The surface this binder covered on the bacterial ribonuclease P protein component combined exposed hydrophobic side chains on a few strands with a rim of loops and helices rich in lysine and arginine. The binder was a nanobody of 115 residues, which met that surface with its three CDR loops and part of its framework. Every structure and outcome here was computed, and none was measured in an experiment.

The target sequence: MLKKQHRITSEKDFKRIYQKGKFFNIDGINIRFMPNRLSYSRVAIVVLKKGTKKAVKRNKVKRQVREIIRLMFLKIKPRFDIVITVKIDLSSKKYQEIEKSLLEGLKRIRLIDDEKNRNNIN

The starting nanobody: QVQLVESGGGLVQAGGSLRLSCAASGFSLSNEFVYWYRQAPGKEREWVAAIWYDGSLTEYADSVKGRFTISRDNAKNTVYLQMNSLKPEDTAVYYCYVYVGREYWGQGTQVTVSA

A model of the two together, with the target as the first chain:
């Protein structure tokens, strides 16, 4: 479980992120993010009812995504608010497939370091 | 080794302008989010502005919005903070910040705004 301080809980913060944040779509997952005013990052996980109609399936996917993010949290750059929205039914996907999608997405938006981009010196 | 060096601070009268620079070495700023922070005497360091790695979006603290502009010049590996309509309450040491495997701060540059 992520520590309480690493969770986005305020409606004001959600509105700010949805209105101003940048986003990236990968494999039916939307990753929305923006800088925050804290010294640490915060994450929220949303599984859309439109994409996953059964509550049991939504809860399963949400638990999988939460665990994936928890295990990679130290690799995520600090000072960002991040909303991960699952838009399609991922309940039949393997944990490792979801993990790969999230890692690739977070690298593409530069919230996780990509070794290929380090040490580029002008 | 990763290094950030701020410059451009100084003494200026209220209503004046300054342009701060943050020059990076040991890594490319073109892949990084860059922040400006400031710390006034007796206060905690506070966020001022941020710029996306591709420059596509900027964000500002409410206290500086409309007066400050953050920008980047990736060819010079440098980020700027243009500060206009300066007020005495903008007096602080200004720091740039990046996270490249860990956090890095510059040494800071003093801005003093006189009445």
């Amino acid at each position: 479980m992520l520590k309480k301080q690493h969770r986005i809980t305020s409606e004001k913060d959600f509105k700010r992120i949805y209105q101003k944040g940048k986003f990236f779509n990968i494999d039916g997952i939307n990753i929305r993010f923006m800088p925050n005013r804290l010294s640490y990052s915060r994450v929220a996980i949303v599984v859309l009812k439109k994409g996953t109609k059964k509550a049991v399936k939504r809860n399963k996917v949400k638990r999988q995504v939460r665990e994936i993010i928890r295990l990679m949290f130290l690799k995520i750059k600090p000072r960002f608010d991040i909303v991960i929205t699952v838009k399609i039914d991922l309940s039949s996907k393997k944990y490792q497939e979801i993990e790969k999608s999230l890692l690739e997405g977070l690298k593409r938006i530069r919230l996780i370091d990509d070794e290929k981009n380090r040490n580029n010196i002008n | 080794q990763v290094q950030l060096v701020e410059s451009g601070g100084g003494l200026v009268q209220a209503g004046g302008s300054l342009r701060l620079s943050c020059a990076a070495s040991g890594f490319s700023l073109s892949n990084e989010f860059v922040y400006w922070y400031r710390q006034a005497p007796g206060k905690e360091r506070e966020w001022v502005a941020a710029i996306w790695y591709d420059g596509s979006l900027t964000e500002y603290a409410d206290s500086v919005k409309g007066r400050f502009t953050i920008s980047r010049d990736n060819a010079k590996n440098t980020v700027y903070l243009q500060m206009n309509s300066l007020k005495p309450e903008d007096t602080a040491v200004y720091y740039c910040y990046v996270y490249v495997g860990r956090e890095y701060w510059g040494q800071g540059t003093q801005v003093t705004v006189s009445a």

Residues are numbered sequentially along each chain, without an antibody numbering scheme. Each mutant was made from the parent sequence, meaning the best design up to that point, and compared with it.

The first mutant carried Phe33→Trp in CDR1. The binder's phenylalanine had rested against the target's own Phe33, along with Phe80, Arg110 and Leu111. Predicted affinity was about maintained, and the parent sequence stayed. Tryptophan touched target Phe33, Pro35 and Phe80. Nearby, binder Leu57 took over contacts with target Met34 and Pro35 from Trp52, and binder Asp54 lost its salt bridge to target Lys22. The larger ring seemed to fit by trading contacts.

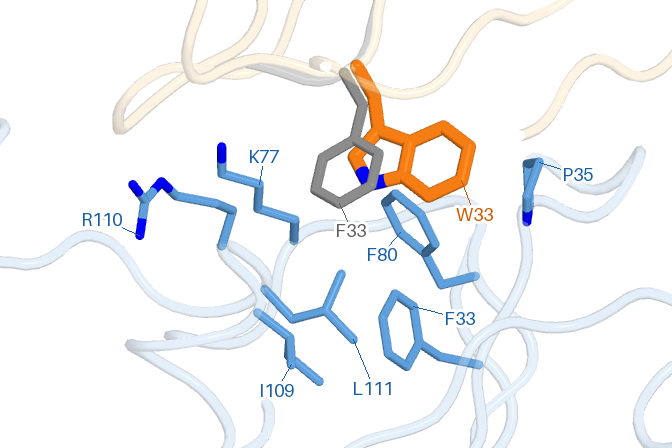
Phe33→Trp, with the old side chain in gray, the new one in orange, and target residues including Phe33, Pro35 and Phe80 in blue. Throughout, dashed lines are the polar contacts of just the one model drawn; some don't hold up in repeat predictions, and the text doesn't count them.

Phe33→Gly removed the side chain from the same largely hydrophobic cluster. With this substitution, the modelled complex was far weaker. The nanobody could not be placed reliably, so there were no new contacts to read. Glycine probably left a gap where the ring had been and may also have loosened the loop.

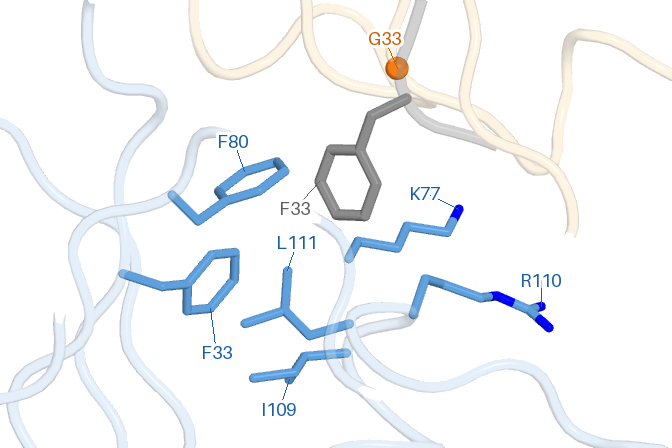
Phe33→Gly beside target Phe33, Phe80, Arg110 and Leu111.

Next came Ser28→Asn in CDR1 with Tyr53→Val in CDR2. The serine had no consistent partner, while the tyrosine lay against target Arg110. The pair left the nanobody a roughly equal binder in the prediction and was not kept. Val53 still reached Arg110, and Asn28 grazed target Ile121, which suggested that position 53 could do without an aromatic ring.

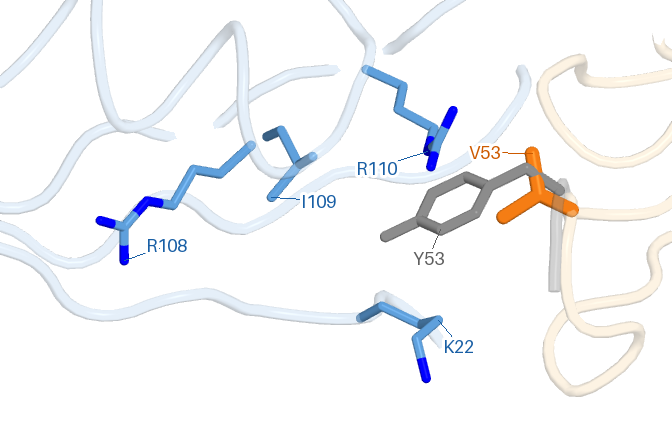
Tyr53→Val near target Ile109 and Arg110.

Tyr35→Gln in CDR1 and Tyr97→Gln in CDR3 changed two residues that converged on target Arg79. Both rings leaned on it, with Tyr35 hydrogen bonding to its backbone and also touching target Pro35, and Tyr97 making its own hydrogen bond to the arginine. Binding was expected to decrease relative to the parent sequence, and no dependable pose emerged. Glutamine can form hydrogen bonds, but it may have offered too little nonpolar surface to replace the rings.

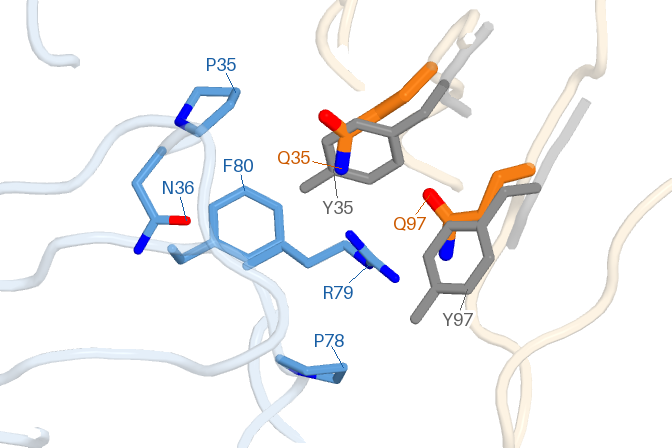
Tyr35→Gln and Tyr97→Gln around target Pro35 and Arg79.

The same tyrosines flanking target Arg79 were then changed by Tyr35→Gln and Tyr97→Glu. The computed affinity trailed far behind that of the parent sequence, and the binding geometry was uncertain. Glutamate beside arginine could in principle form a salt bridge, but any such attraction apparently failed to make up for the lost packing.

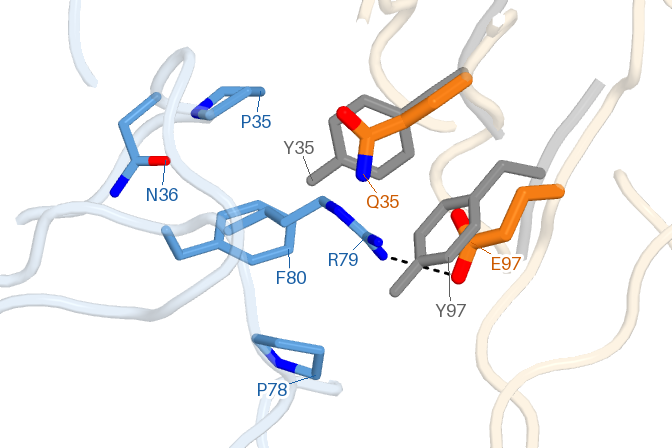
Tyr35→Gln and Tyr97→Glu with target Pro35, Pro78 and Arg79.

Another mutant combined Phe27→Leu in CDR1 with Ser56→Gly in CDR2. Phe27 had only brushed target Asn120 and Ile121, and Ser56 had hydrogen bonded to target Lys22. Predicted affinity held about steady, so the parent sequence stood. Leu27 still skimmed Ile121, Gly56 made no lasting contact, and binder Tyr99 gained a backbone hydrogen bond to target Lys77. Neither original side chain looked essential.

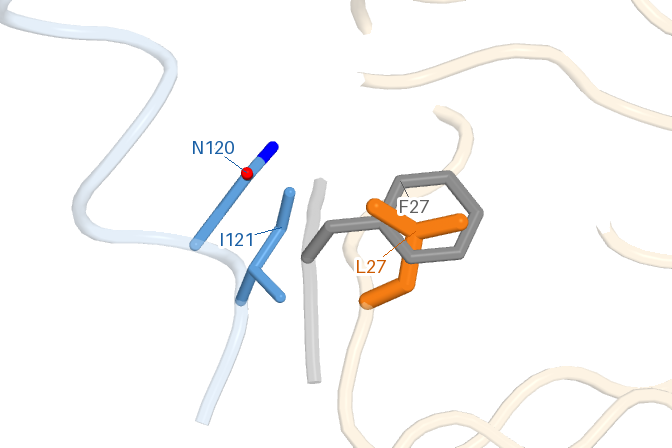
Phe27→Leu next to target Asn120 and Ile121.

Gly26→Ser in CDR1 was paired with Tyr97→Asp. The glycine had sat at the fringe, just reaching target Asn119 and Ile121, whereas the tyrosine held target Arg79. The predicted complex was weaker, with no well-defined arrangement. Exchanging a broad ring for a short, charged side chain was the likelier cause, although the two substitutions were not tested separately.

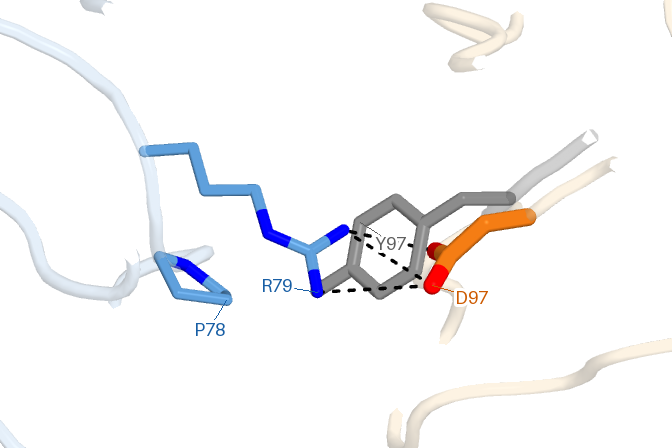
Tyr97→Asp beside target Pro78 and Arg79.

Asn31→Thr altered a CDR1 residue that hydrogen bonded to target Arg110. It left the nanobody predicted to bind about as well as before and was not carried forward. Threonine rested against Arg110 without the hydrogen bond, and binder Trp52 picked up target Gly21. One modest contact seemed to have stood in for another.

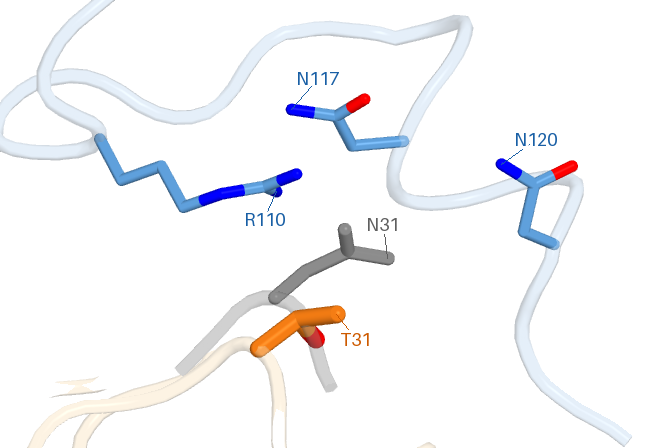
Asn31→Thr with target Arg110, Asn117 and Asn120.

Phe33→Asp and Tyr99→Leu came together. Binder Phe33 had occupied the patch around target Phe33 and Phe80, and Tyr99 in CDR3 had lain along target Lys77 and Pro78. Binding was expected to fall sharply relative to the parent sequence, and the mutant had no trustworthy pose. Burying a carboxylate among hydrophobic groups is costly, which could explain the result, though the leucine may have contributed.

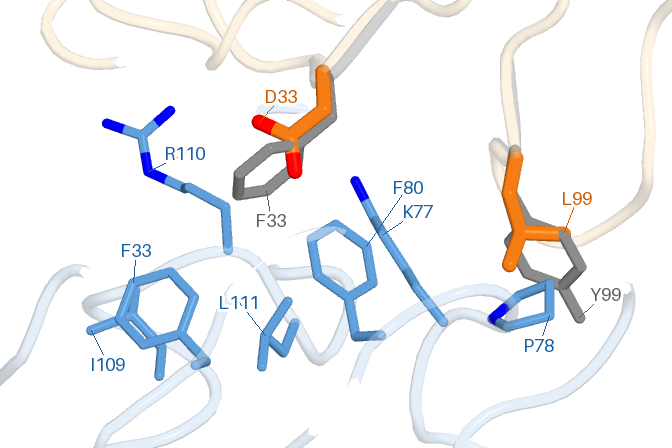
Phe33→Asp and Tyr99→Leu, laid onto the parent's pose, with target Phe33, Lys77, Pro78 and Phe80.

Tyr97→Arg changed only the tyrosine that packed against and hydrogen bonded to target Arg79 from CDR3. Its predicted affinity fell far short of the parent's. The complex was too uncertain to inspect, but the substitution presumably both removed the ring's packing and brought a positive charge up to another one.

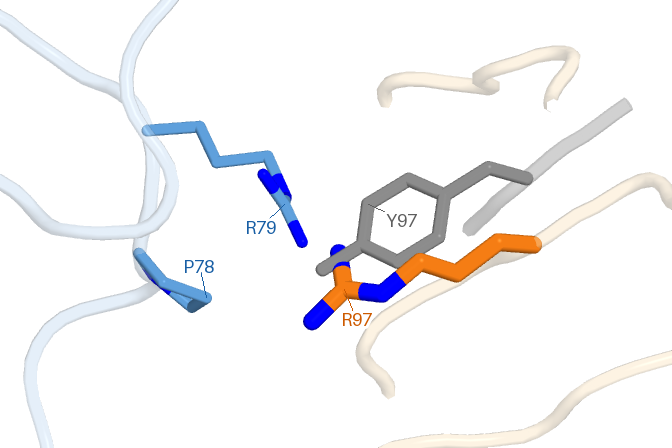
Tyr97→Arg next to target Pro78 and Arg79.

Gly26→Thr and Tyr53→Gln revisited the glycine near target Asn119 and Ile121 and the tyrosine on target Arg110. Modelled affinity was essentially unchanged, and neither was adopted. Thr26 lightly touched target Ile121 and Asn122, Gln53 scarcely reached Arg110, and binder Asn31 lost its hydrogen bond to that arginine. These contacts with Arg110 appeared to matter little.

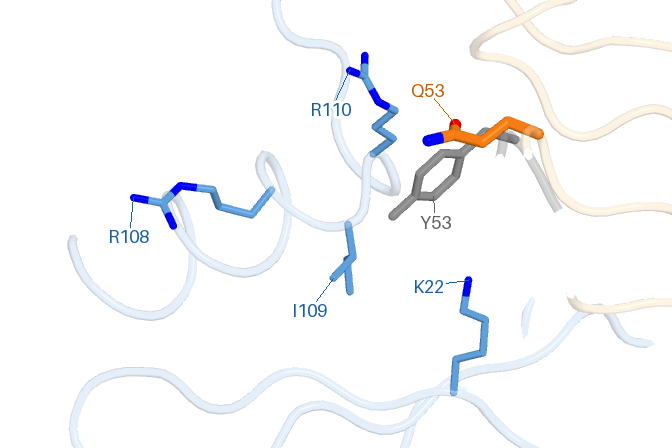
Tyr53→Gln near target Arg108, Ile109 and Arg110.

Gly101→Lys added a side chain in CDR3, where the glycine's backbone had hydrogen bonded to target Asp113. The computed complex was about as tight as before, leaving the parent sequence in place. Lys101 made only glancing contact with Asp113 and lost the backbone bond, while binder Ser28 gained one to target Asn119. Despite the opposite charges, no salt bridge formed.

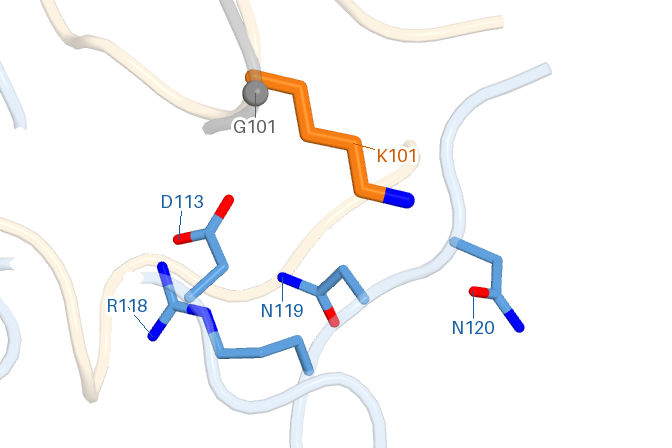
Gly101→Lys with target Asp113, Arg118 and Asn119.

Gly101→Tyr replaced the same glycine facing target Asp113. It made the nanobody a stronger predicted binder, and this mutant became the parent sequence. Tyr101 kept the backbone hydrogen bond, packed against target Asp113 and Arg118, and hydrogen bonded to target Glu115. Binder Tyr99 also gained a backbone bond to target Lys77. The ring probably helped by covering new surface while preserving the existing bond.

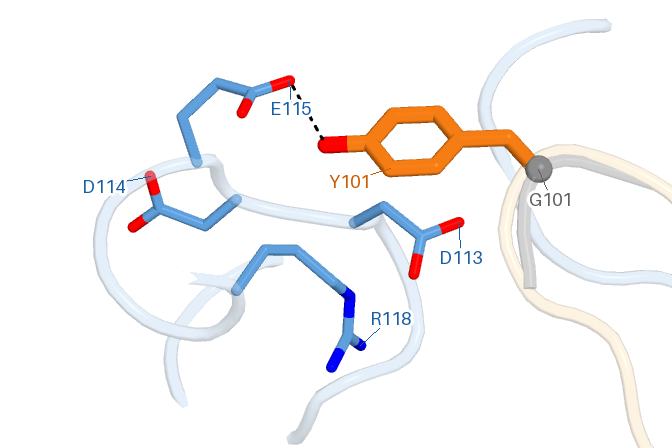
Gly101→Tyr among target Asp113, Glu115 and Arg118.

On that background, Tyr35→His and Tyr97→Leu replaced the rings that held target Arg79. Binding was expected to stay about level with the parent sequence, which kept its tyrosines. His35 only brushed target Pro35 and Phe80, but Leu97 still packed against Arg79. Binder Glu103 gained a salt bridge to that arginine, and Tyr53 reached target Ile109. Nonpolar bulk at 97 may therefore have mattered more than the hydrogen bond, although the earlier mutants there had a different parent.

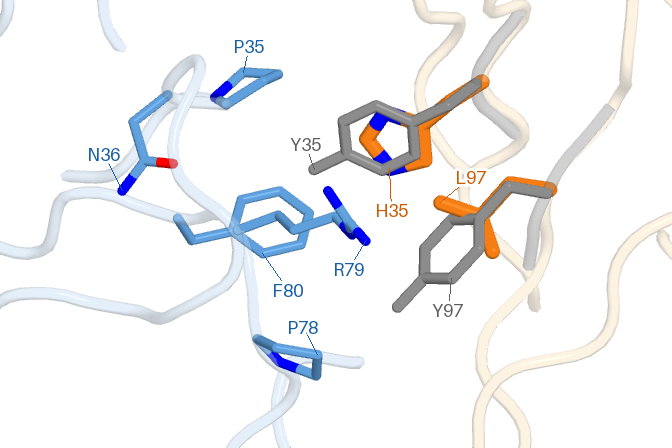
Tyr35→His and Tyr97→Leu around target Pro35, Arg79 and Phe80.

Tyr99→Asp changed the residue that lay across target Lys77 and Pro78 and bonded to Lys77 through its backbone. The predicted affinity was far below that of the parent sequence, and no reliable pose was found. Proline and the stem of lysine offer a ring nonpolar surface, which a short carboxylate probably could not use, even with a positive charge nearby.

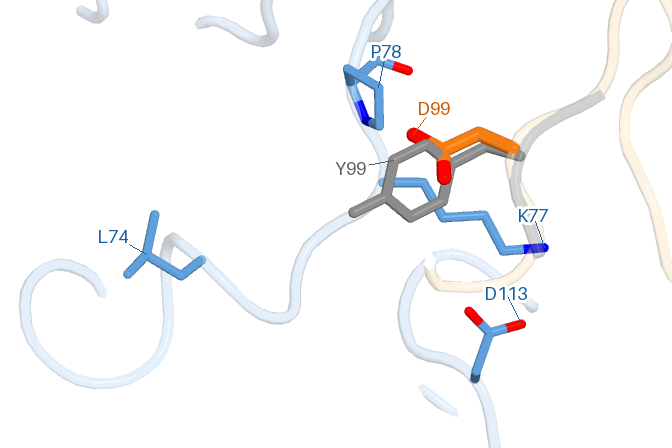
Tyr99→Asp, laid onto the parent's pose, near target Leu74, Lys77 and Pro78.

Glu59→Arg reversed the charge of a CDR2 residue resting on target Met34. Computed affinity stayed much the same, and the substitution was not retained. Arg59 kept the Met34 contact while coming close to the like-charged target Arg16. The contact seemed to rely on the side chain's carbon stem more than its charge.

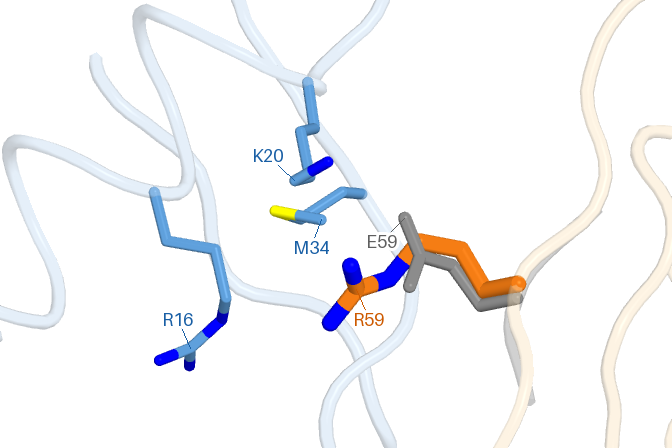
Glu59→Arg with target Arg16, Lys20 and Met34.

Trp52→Ile put a smaller, branched side chain in CDR2, where the parent's tryptophan touched target Lys22, Phe33 and Ile109. The modelled complex was far tighter, and Ile52 joined Tyr101 in the parent sequence. Isoleucine sat against target Lys22 and Pro35, binder Phe33 gained contact with target Lys77, and binder Ser56 lost its hydrogen bond to Lys22. A compact residue may have let the surfaces settle together, but the contacts alone did not explain so large a gain.

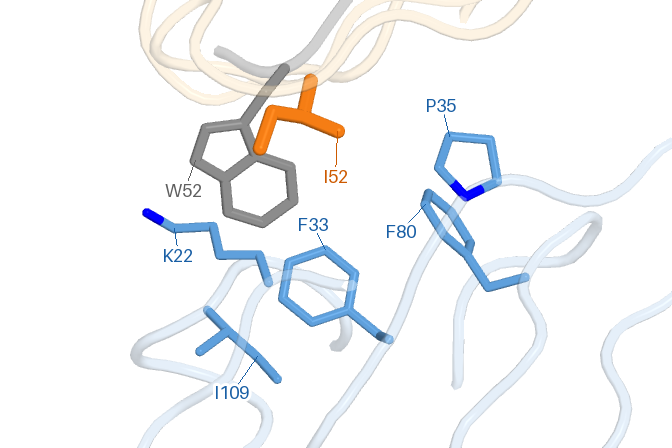
Trp52→Ile among target Lys22, Phe33, Pro35 and Ile109.

Asn31→Arg and Tyr35→Val were both in CDR1. Asn31 had touched and hydrogen bonded to target Arg110, while Tyr35 had contacted target Pro35 and Arg79. Together they left the nanobody a stronger binder in the prediction, and both entered the parent sequence. Arg31 lay against Arg110 despite their like charges, and Val35 hardly reached Arg79. Binder Phe33 gained target Arg79 and gave up target Phe33, Arg110 and Leu111. Meanwhile Ile52 reached target Phe80, and Ser56 regained its bond to target Lys22. The benefit may have come from this repacking, and neither substitution could be credited alone.

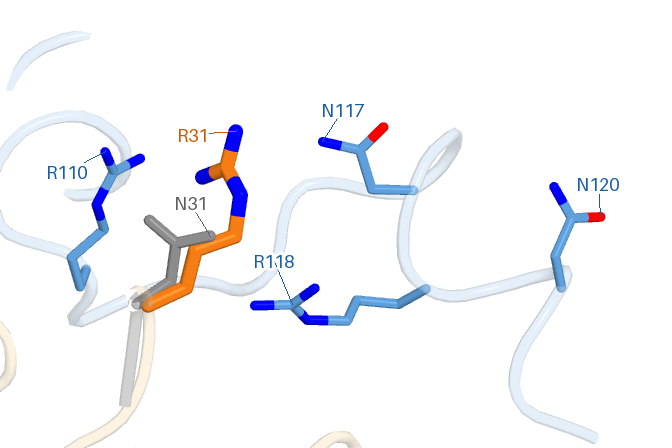
Asn31→Arg near target Arg110, Asn117 and Arg118.

Tyr97→Gly removed the ring that still lay against target Arg79 and hydrogen bonded to it. Binding was expected to drop steeply relative to the parent sequence. Gly97 had no persistent contact with the target. Binder Tyr37 gained packing against Arg79, and Glu103 and Glu59 formed salt bridges with target Arg79 and Arg16 respectively, but these apparently could not replace the missing side chain.

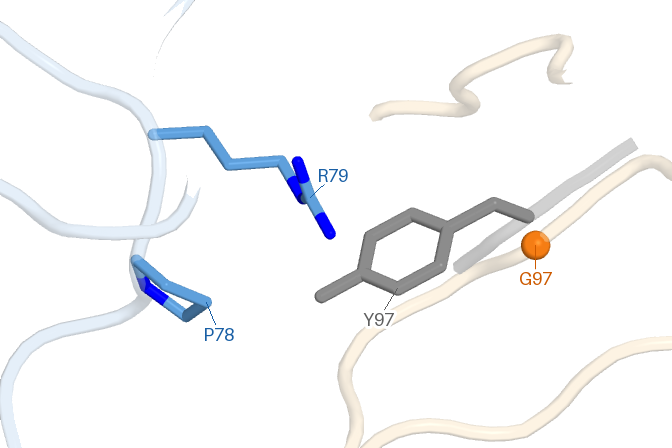
Tyr97→Gly beside target Pro78 and Arg79.

The best design overall carried Asn31→Arg, Tyr35→Val, Trp52→Ile and Gly101→Tyr. It was predicted to bind far better than the starting nanobody, with a confidently modelled interface.

Its sequence: QVQLVESGGGLVQAGGSLRLSCAASGFSLSREFVVWYRQAPGKEREWVAAIIYDGSLTEYADSVKGRFTISRDNAKNTVYLQMNSLKPEDTAVYYCYVYVYREYWGQGTQVTVSA

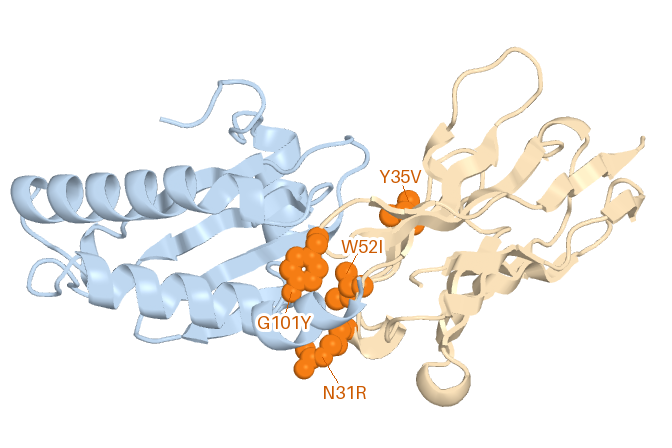
The whole final complex, with the target in pale blue, the binder in pale orange and the side chains that differ from the start as orange spheres.

For all the positive charge on this target, the predictions favored aromatic and hydrophobic side chains at the centre of the interface, carried by binder positions 33, 97 and 99. Position 33 suited a ring near target Phe80, either phenylalanine or tryptophan. Position 97 called for uncharged bulk against target Arg79, supplied by tyrosine or, in one paired mutant, leucine. Position 99 did best with tyrosine over target Lys77 and Pro78.

The predicted gains came from around that centre: a compact isoleucine at 52 by target Pro35, a tyrosine at 101 reaching target Asp113 and Arg118, and arginine at 31 combined with valine at 35. Binder positions 26, 27, 28, 53, 56 and 59 tolerated the substitutions tried. The best design also retained salt bridges from binder Glu32, Asp54 and Asp62 to target Lys77, Lys22 and Arg37 respectively, though no mutant changed those residues.

The predictions argued against glycine at 33 or 97, and against trading the central rings for charged or small polar side chains. Every mutant with an acid at 33, 97 or 99 was computed to bind more weakly, even with a target lysine or arginine close by. At those positions, the favored approach was to pack against the target's long basic side chains.